# Minibinder design review: putative amidotransferase from Pseudomonadota

Target amidotransferase: MIKRAALTQRIDSLPSRAENRDTLDVRLAAMLWELGFLPIPLCSGVPSNGLAEYLCKLAPEAIVLSGGNDIGSAPARDALERAALEYSIGYSVPVLGICRGMQMLNHYQSGRLTPISGHVACRHAIITGDVLDLYLCGKEGITDRSDDVEKINCNPTVNSFHFLAIRETDLGDDMLPLAWSDDGTIEAVRHRSHHWVGIMWHPEHE

Starting binder: MEIFSPLIKEMLREALKVFDDAAASGDFSSIAKELNAVFKKYRPKMNAKEKPQHINAFIMIYLNVEASK

Predicted structure:
């Protein structure tokens, strides 16, 4: 059975035409399709008082919060993503936040963002701790297997296209770090109890 | 459009089979060990372009498993 994956879109403003458009990098939908998901873009044009009904009728089985737009610069997108997170909490639907999407997870939990340099249009190594490996492998109630479990990551290099970072002091409530850049900024997070994972790089760009 | 290399797709197929077999038997007790074995098998074969796909594939396996609950 194909799993429905709802994904949020960037808003592109065309001021010369007094026009806003939902825009999606086609690589994100292609990546989800290759993994057996049915990719379904969420329309940002649904009014705020219709968002809960929209999501309930769509009944997504997974949610992807895409990159683009700074938080606050596209209020309709922000409202849609908050409603998607409310849906996730209410129906235990997993969320993947990509770049801005990770920032939105943190923001929803009252976290902060810090301006940063040296993270745009580059590649950098990330340090993945045993927590990322255990979280991804040990989710199903696996007992202590430290001797039998080898690290899955060798500190890979990932793309970086962000001007705003999350430091450990910027983490929102119940947000836990999974990966760091070499300057200590956080490159991946999870939520303590919700099925939420965020990453600061773009897997669809690889 | 293809996002994952043939090697990464092969690894994904094996990793997802670990979950499918565990679900069919109802036994998840060795899933971390079995997933580690899959990733350990494929990591030495990966080139520099494929290594980022390894962690991305792992995150997408997580999303698939959680969506299947």
């Amino acid at each position: 059975m194909i799993k429905r994956a709802a994904l949020t879109q960037r808003i592109d403003s065309l001021p010369s035409r007094a026009e806003n458009r939902d825009t999606l990098d086609v690589r994100l939908a292609a990546m989800l399709w290759e993994l057996g998901f049915l990719p379904i873009p969420l329309c940002s044009g649904v009014p705020s008082n219709g968002l809960a009904e929209y999501l309930c009728k769509l009944a997504p089985e997974a949610i992807v919060l895409s990159g683009g737009n700074d938080i606050g610069s596209a209020p309709a997108r922000d409202a849609l993503e908050r409603a998607a997170l409310e849906y996730s909490i209410g129906y235990s639907v997993p969320v993947l936040g990509i770049c801005r999407g990770m920032q939105m997870l943190n923001h929803y939990q009252s976290g902060r963002l810090t301006p940063i340099s040296g993270h745009v249009a580059c590649r950098h190594a990330i340090i993945t701790g045993d927590v990322l490996d255990l979280y991804l492998c040990g989710k199903e109630g696996i007992t202590d297997r430290s001797d039998d479990v080898e690290k899955i990551n060798c500190n890979p290099t990932v793309n970086s296209f962000h001007f705003l970072a999350i430091r450990e002091t910027d983490l929102g409530d119940d947000m836990l770090p999974l990966a760091w850049s070499d300057d200590g900024t956080i490159e991946a997070v999870r939520h303590r109890s919700h099925h939420w994972v965020g990453i600061m790089w773009h897997p669809e760009h690889e | 459009m293809e996002i994952f290399s043939p090697l990464i797709k092969e690894m994904l197929r094996e990793a997802l089979k670990v979950f499918d077999d565990a679900a069919a038997s109802g036994d998840f007790s060795s899933i971390a060990k079995e997933l580690n074995a899959v990733f350990k098998k494929y990591r030495p074969k990966m080139n520099a372009k494929e290594k980022p796909q390894h962690i991305n594939a792992f995150i997408m396996i997580y999303l698939n498993v959680e969506a299947s609950k």

Every structure and binding outcome here is a computed prediction, not a measurement.

1. Relative to the starting binder, F4H with E66D is predicted to disfavor complex formation. Binder F4 originally rests against target M31, E34 and L35, while binder E66 hydrogen-bonds to target H195. The candidate has no reliable pose, and neither substitution can be blamed alone. The start remains the baseline.

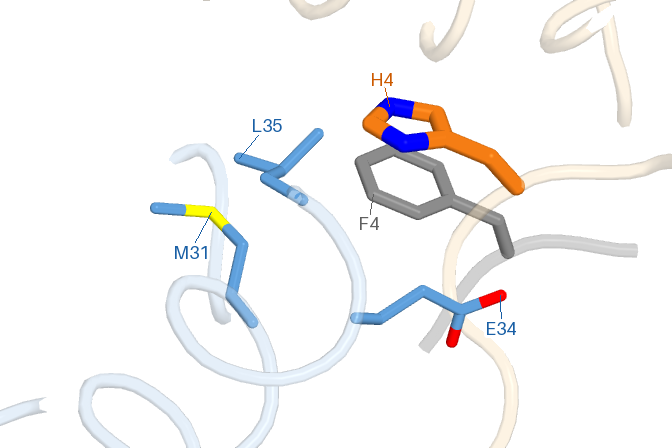
F4H beside target M31, E34 and L35, with the old side chain gray, the new one orange and target residues blue. Only one of the repeated predictions is pictured each time, with dashes for its possible hydrogen bonds; the discussion ignores those that don't recur across predictions.

2. Predicted binding after F4L: about unchanged. Leucine gives up target M31 but keeps L35 and the backbone hydrogen bond to E34, suggesting that a smaller hydrophobic residue can serve in this loop. F4 stays.

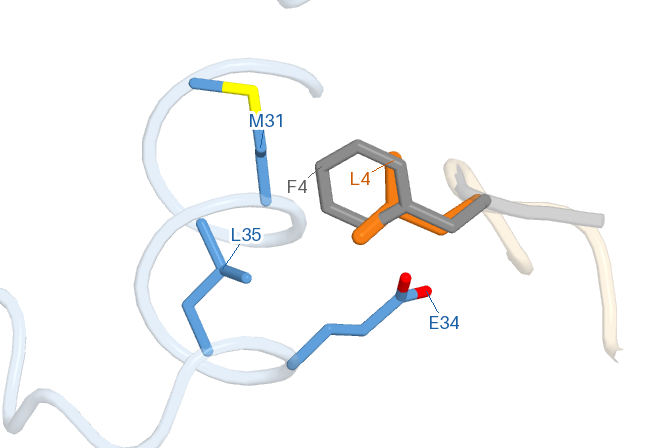
F4L beside target M31, E34 and L35.

3. The candidate with E2K and Y62H is modelled as tighter than the baseline. Binder K2 removes a like-charge pairing with target E34, which gains a salt bridge to binder K9. In helix 3, H62 keeps target Y135 and L136 but loses V197. Charge relief may help, though the two effects are not separated. Both substitutions carry forward.

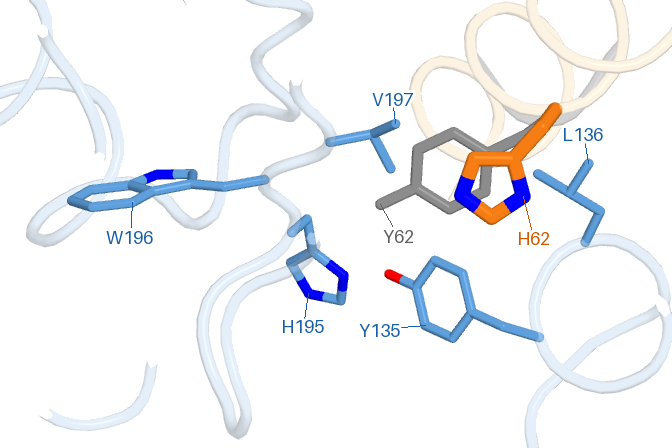
Y62H beside target Y135, L136 and V197.

4. After L12I, the binder is expected to bind more tightly. Either side chain reaches from helix 1 to target L35, and binder K9 loses its salt bridge, so the contacts do not explain the gain. I12 joins the baseline.

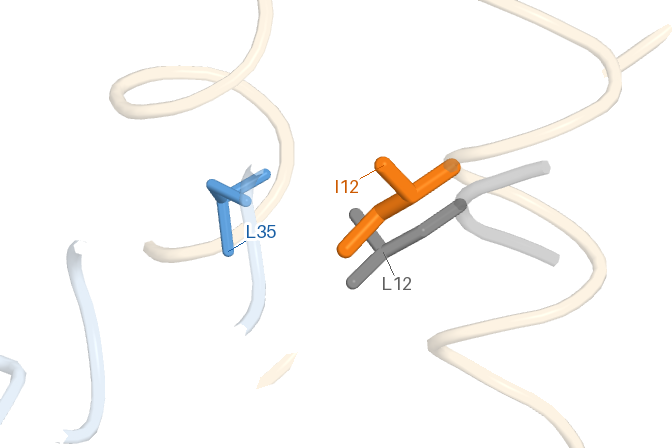
L12I beside target L35.

5. H62F pushes predicted binding sharply downward. Phenylalanine keeps target Y135 and adds V197, so extra contact is no guarantee of improvement. Histidine's polarity or shape may suit this spot better. H62 stays.

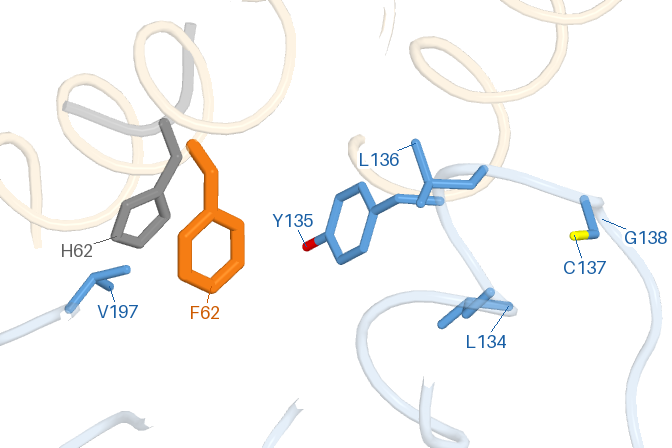
H62F beside target Y135, L136 and V197.

6. Relative to the baseline, H62L is predicted to strongly disfavor complex formation. Leucine touches target Y135 just as histidine does, leaving the drop unexplained, although hydrophobicity alone appears insufficient here. The baseline stands.

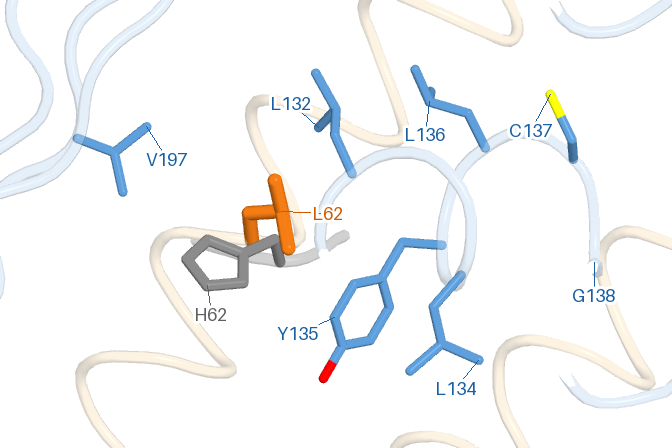
H62L beside target L134, Y135 and L136.

7. Computed binding after M60A: about unchanged. Methionine in helix 3 covers target M31, L32 and L35, whereas alanine only grazes L35. The pose shifts and binder K40 gains a salt bridge to target E150, which may help offset the lost packing. M60 stays.

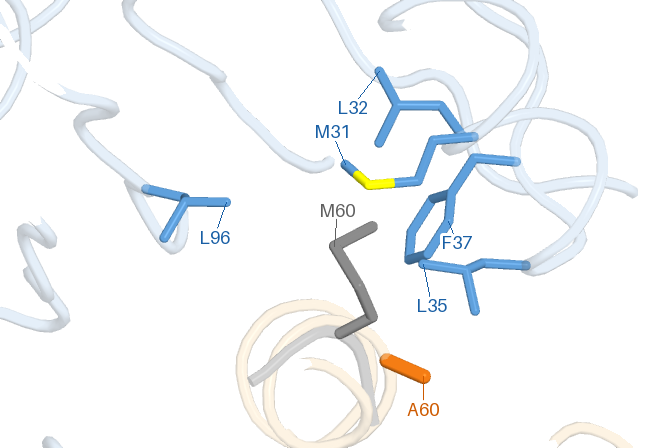
M60A beside target M31, L32 and L35.

8. The candidate with I31F and A67G is modelled as far looser than the baseline. Binder position 31 in helix 2, previously without steady contact, meets target Y135 and L136 in a shifted pose. Position 67 leaves target K3 and E61, and binder N64 loses its hydrogen bond to K3. Added bulk or glycine's flexibility in helix 3 could be responsible. Neither substitution is kept.

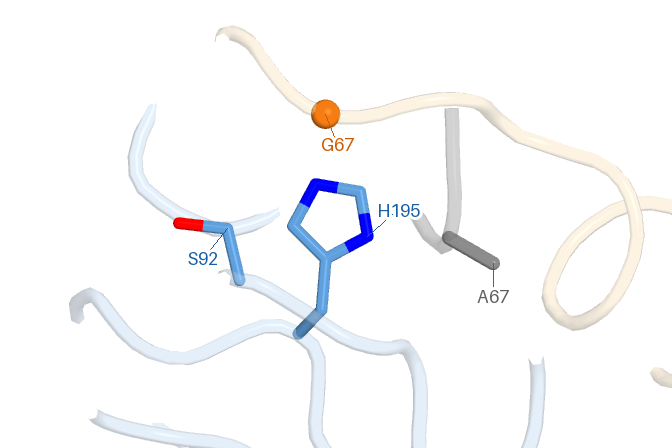
A67G near target S92 and H195, with the old binder laid onto the new pose.

9. After F28M, the binder is expected to bind much as before. Neither side chain at this loop position steadily touches the target, which fits the neutral result. F28 stays.

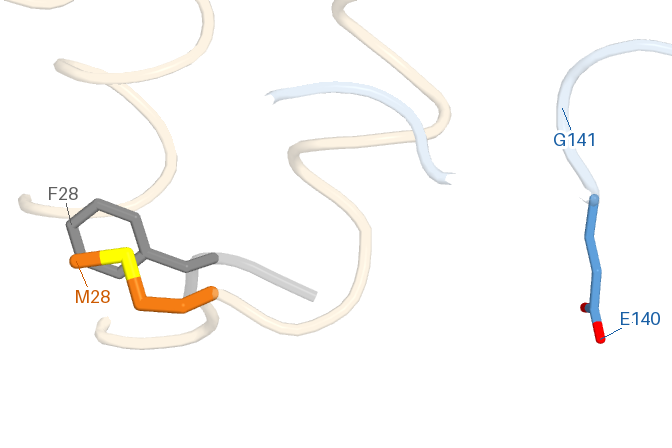
F28M with target E140 and G141.

10. Together, I55M, I59R and M60E push predicted binding sharply downward, leaving no reliable pose. In the baseline, these helix 3 residues cover target W201, L96, I199, M31, L32 and L35. Burying charges against that nonpolar surface is a plausible cause, though no substitution is isolated. All are dropped.

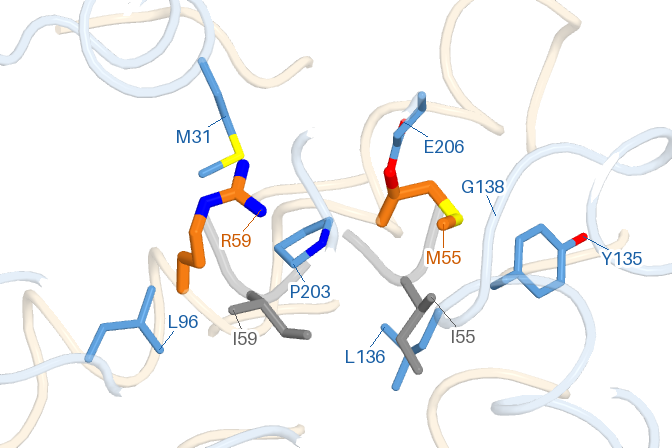
I55M and I59R with target M31, L96, Y135 and P203.

11. Relative to the baseline, I3M is predicted to leave complex formation largely unaffected. Methionine keeps target R27, A30, M31 and E34, adding E204 and a backbone hydrogen bond to E34. The longer reach from this loop brings no evident benefit, and binder I3 stays.

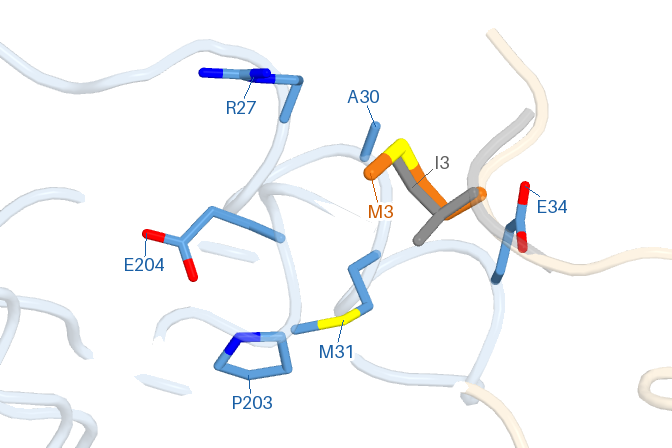
I3M beside target R27, A30, M31, E34 and E204.

12. Predicted binding after F4Y and E66I: reduced. Binder Y4 still lies against target M31 and L35 but loses the backbone hydrogen bond to E34. Binder I66 touches target P94 and H195, but its side chain cannot hydrogen-bond. Binder I55 and I59 also lose packing, so several causes are possible. The baseline stands.

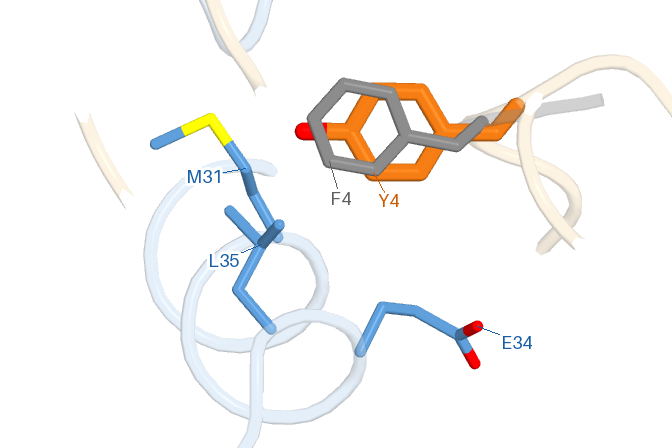
F4Y beside target M31, E34 and L35.

13. The I55N candidate is modelled as looser than the baseline. Isoleucine rests against target W201, while polar asparagine merely brushes target P156. The pose shifts and binder N64 loses its hold on target K3, suggesting that a nonpolar residue at 55 helps seat helix 3. I55 stays.

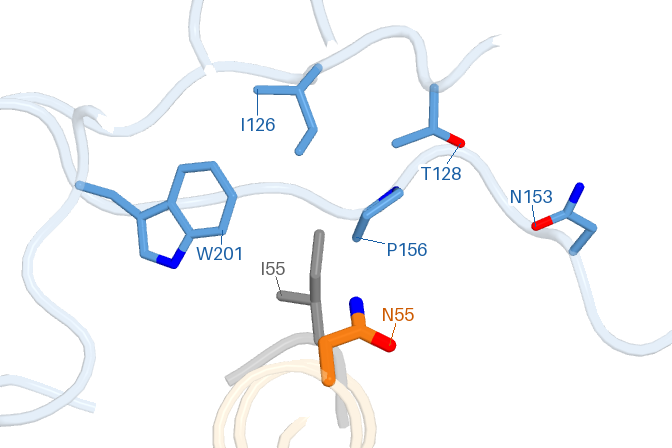
I55N beside target P156 and W201.

14. After H62W, the binder is expected to bind more tightly. Tryptophan trades target Y135 for V95, L134, H195, W196 and V197, a broader patch that may account for the gain. Like histidine, and unlike phenylalanine or leucine, it carries a ring NH, though no hydrogen bond from it appears. W62 joins the baseline.

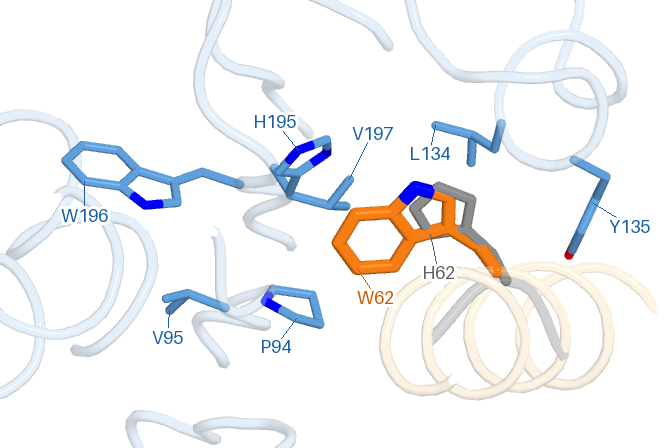
H62W beside target V95, L134, H195, W196 and V197.

15. Together, P52K, F58L and W62H push predicted binding upward. In helix 3, P52 only skims the target, whereas K52 lies against target R123 despite their like charges. Binder L58 keeps target I152 but releases V131 and Y135, and binder H62 settles against target Y135 and L136. This design differs from candidate 4 only by P52K and F58L, so that pair appears beneficial, though its members are not separated. All three substitutions carry forward.

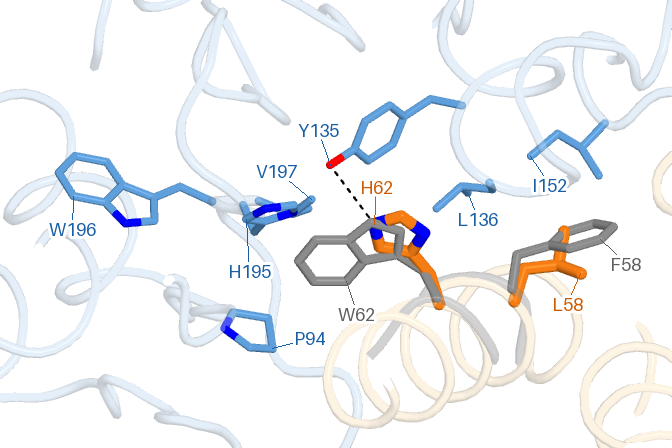
W62H and F58L beside target Y135, L136 and I152.

16. Relative to the baseline, I59P is predicted to favor complex formation. Proline keeps target L96 and I199 but loses W201. Binder L16 gains target L35 and G36, while binder I3 and F4 lose their backbone hydrogen bonds to target E34. Proline usually strains a helix because it lacks a backbone NH; here it may allow a better local fit. P59 joins the baseline.

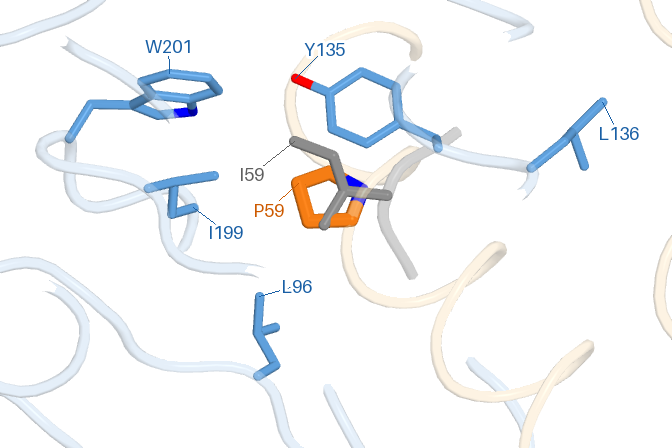
I59P beside target L96, I199 and W201.

17. Computed binding after F4I, K40H and P59I: greatly reduced. Binder I4 keeps target M31 and L35, position 40 has no steady contact either way, and binder I59 regains target W201. The pose shifts, separating binder L16 from target L35 and binder D20 from the backbone of target M1. Removing the proline may contribute, but it is not isolated here. The baseline stands.

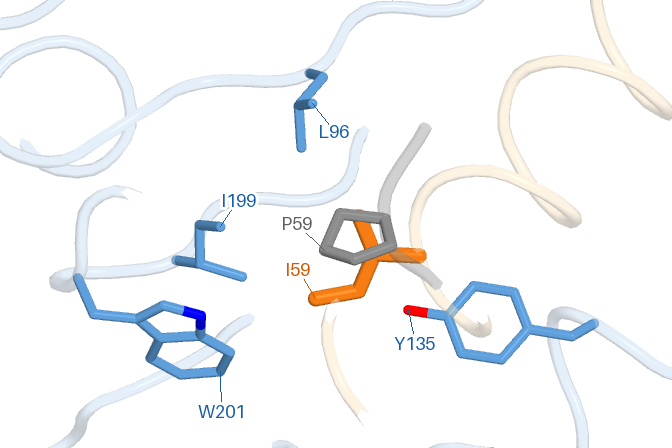
P59I beside target L96, I199 and W201.

18. The F19I candidate is modelled as tighter than the baseline. Neither side chain steadily touches the target, but neighboring binder D20 gains a salt bridge to target K3. The effect is probably indirect, perhaps through repacking around helix 1. I19 is kept.

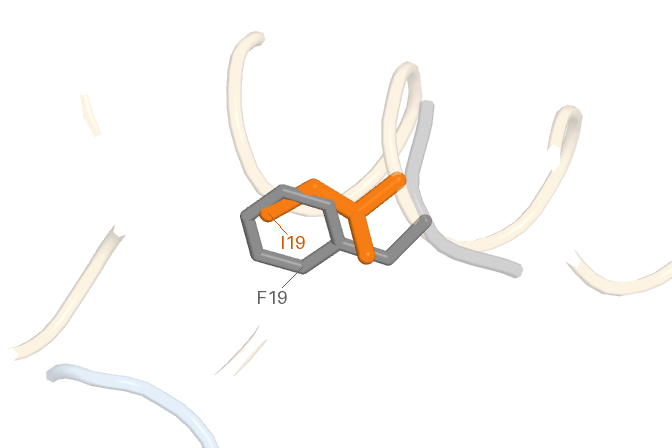
F19I, with no target residue close enough to be drawn.

Candidate 18 is the best overall, with a confidently modelled interface and far better predicted binding than the start. It carries E2K, L12I, F19I, P52K, F58L, I59P and Y62H.

Final binder: MKIFSPLIKEMIREALKVIDDAAASGDFSSIAKELNAVFKKYRPKMNAKEKKQHINALPMIHLNVEASK

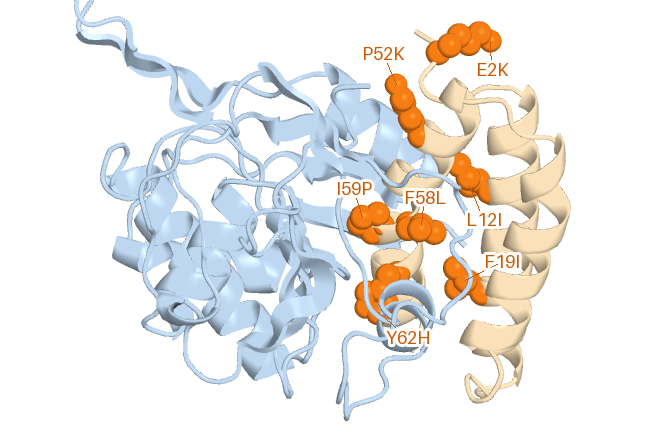
The final complex, with the target pale blue, the binder pale orange and side chains that differ from the start as orange spheres.

The predictions favor a nonpolar face on helix 3, with binder P59, M60 and L63 covering target L96, I199, M31, L35 and F37, and isoleucine rather than asparagine at binder position 55. Binder I3, F4, I12 and L16 extend that cover around target M31 and L35. Other nonpolar residues are tolerated at binder positions 3, 4 and 60. Position 62 is more selective: histidine and tryptophan fare well near target Y135 and V197, while phenylalanine and leucine fare much worse.

Around this core, the favored design pairs binder D20, N64 and S68 with target K3, binder E66 with target H195, binder N56 with target W201 and E206, and binder K9 with target E34. With less certainty, because these substitutions come in groups, the predictions argue against charges at binder positions 59 and 60, replacing E66, and combining bulk at 31 with glycine at 67.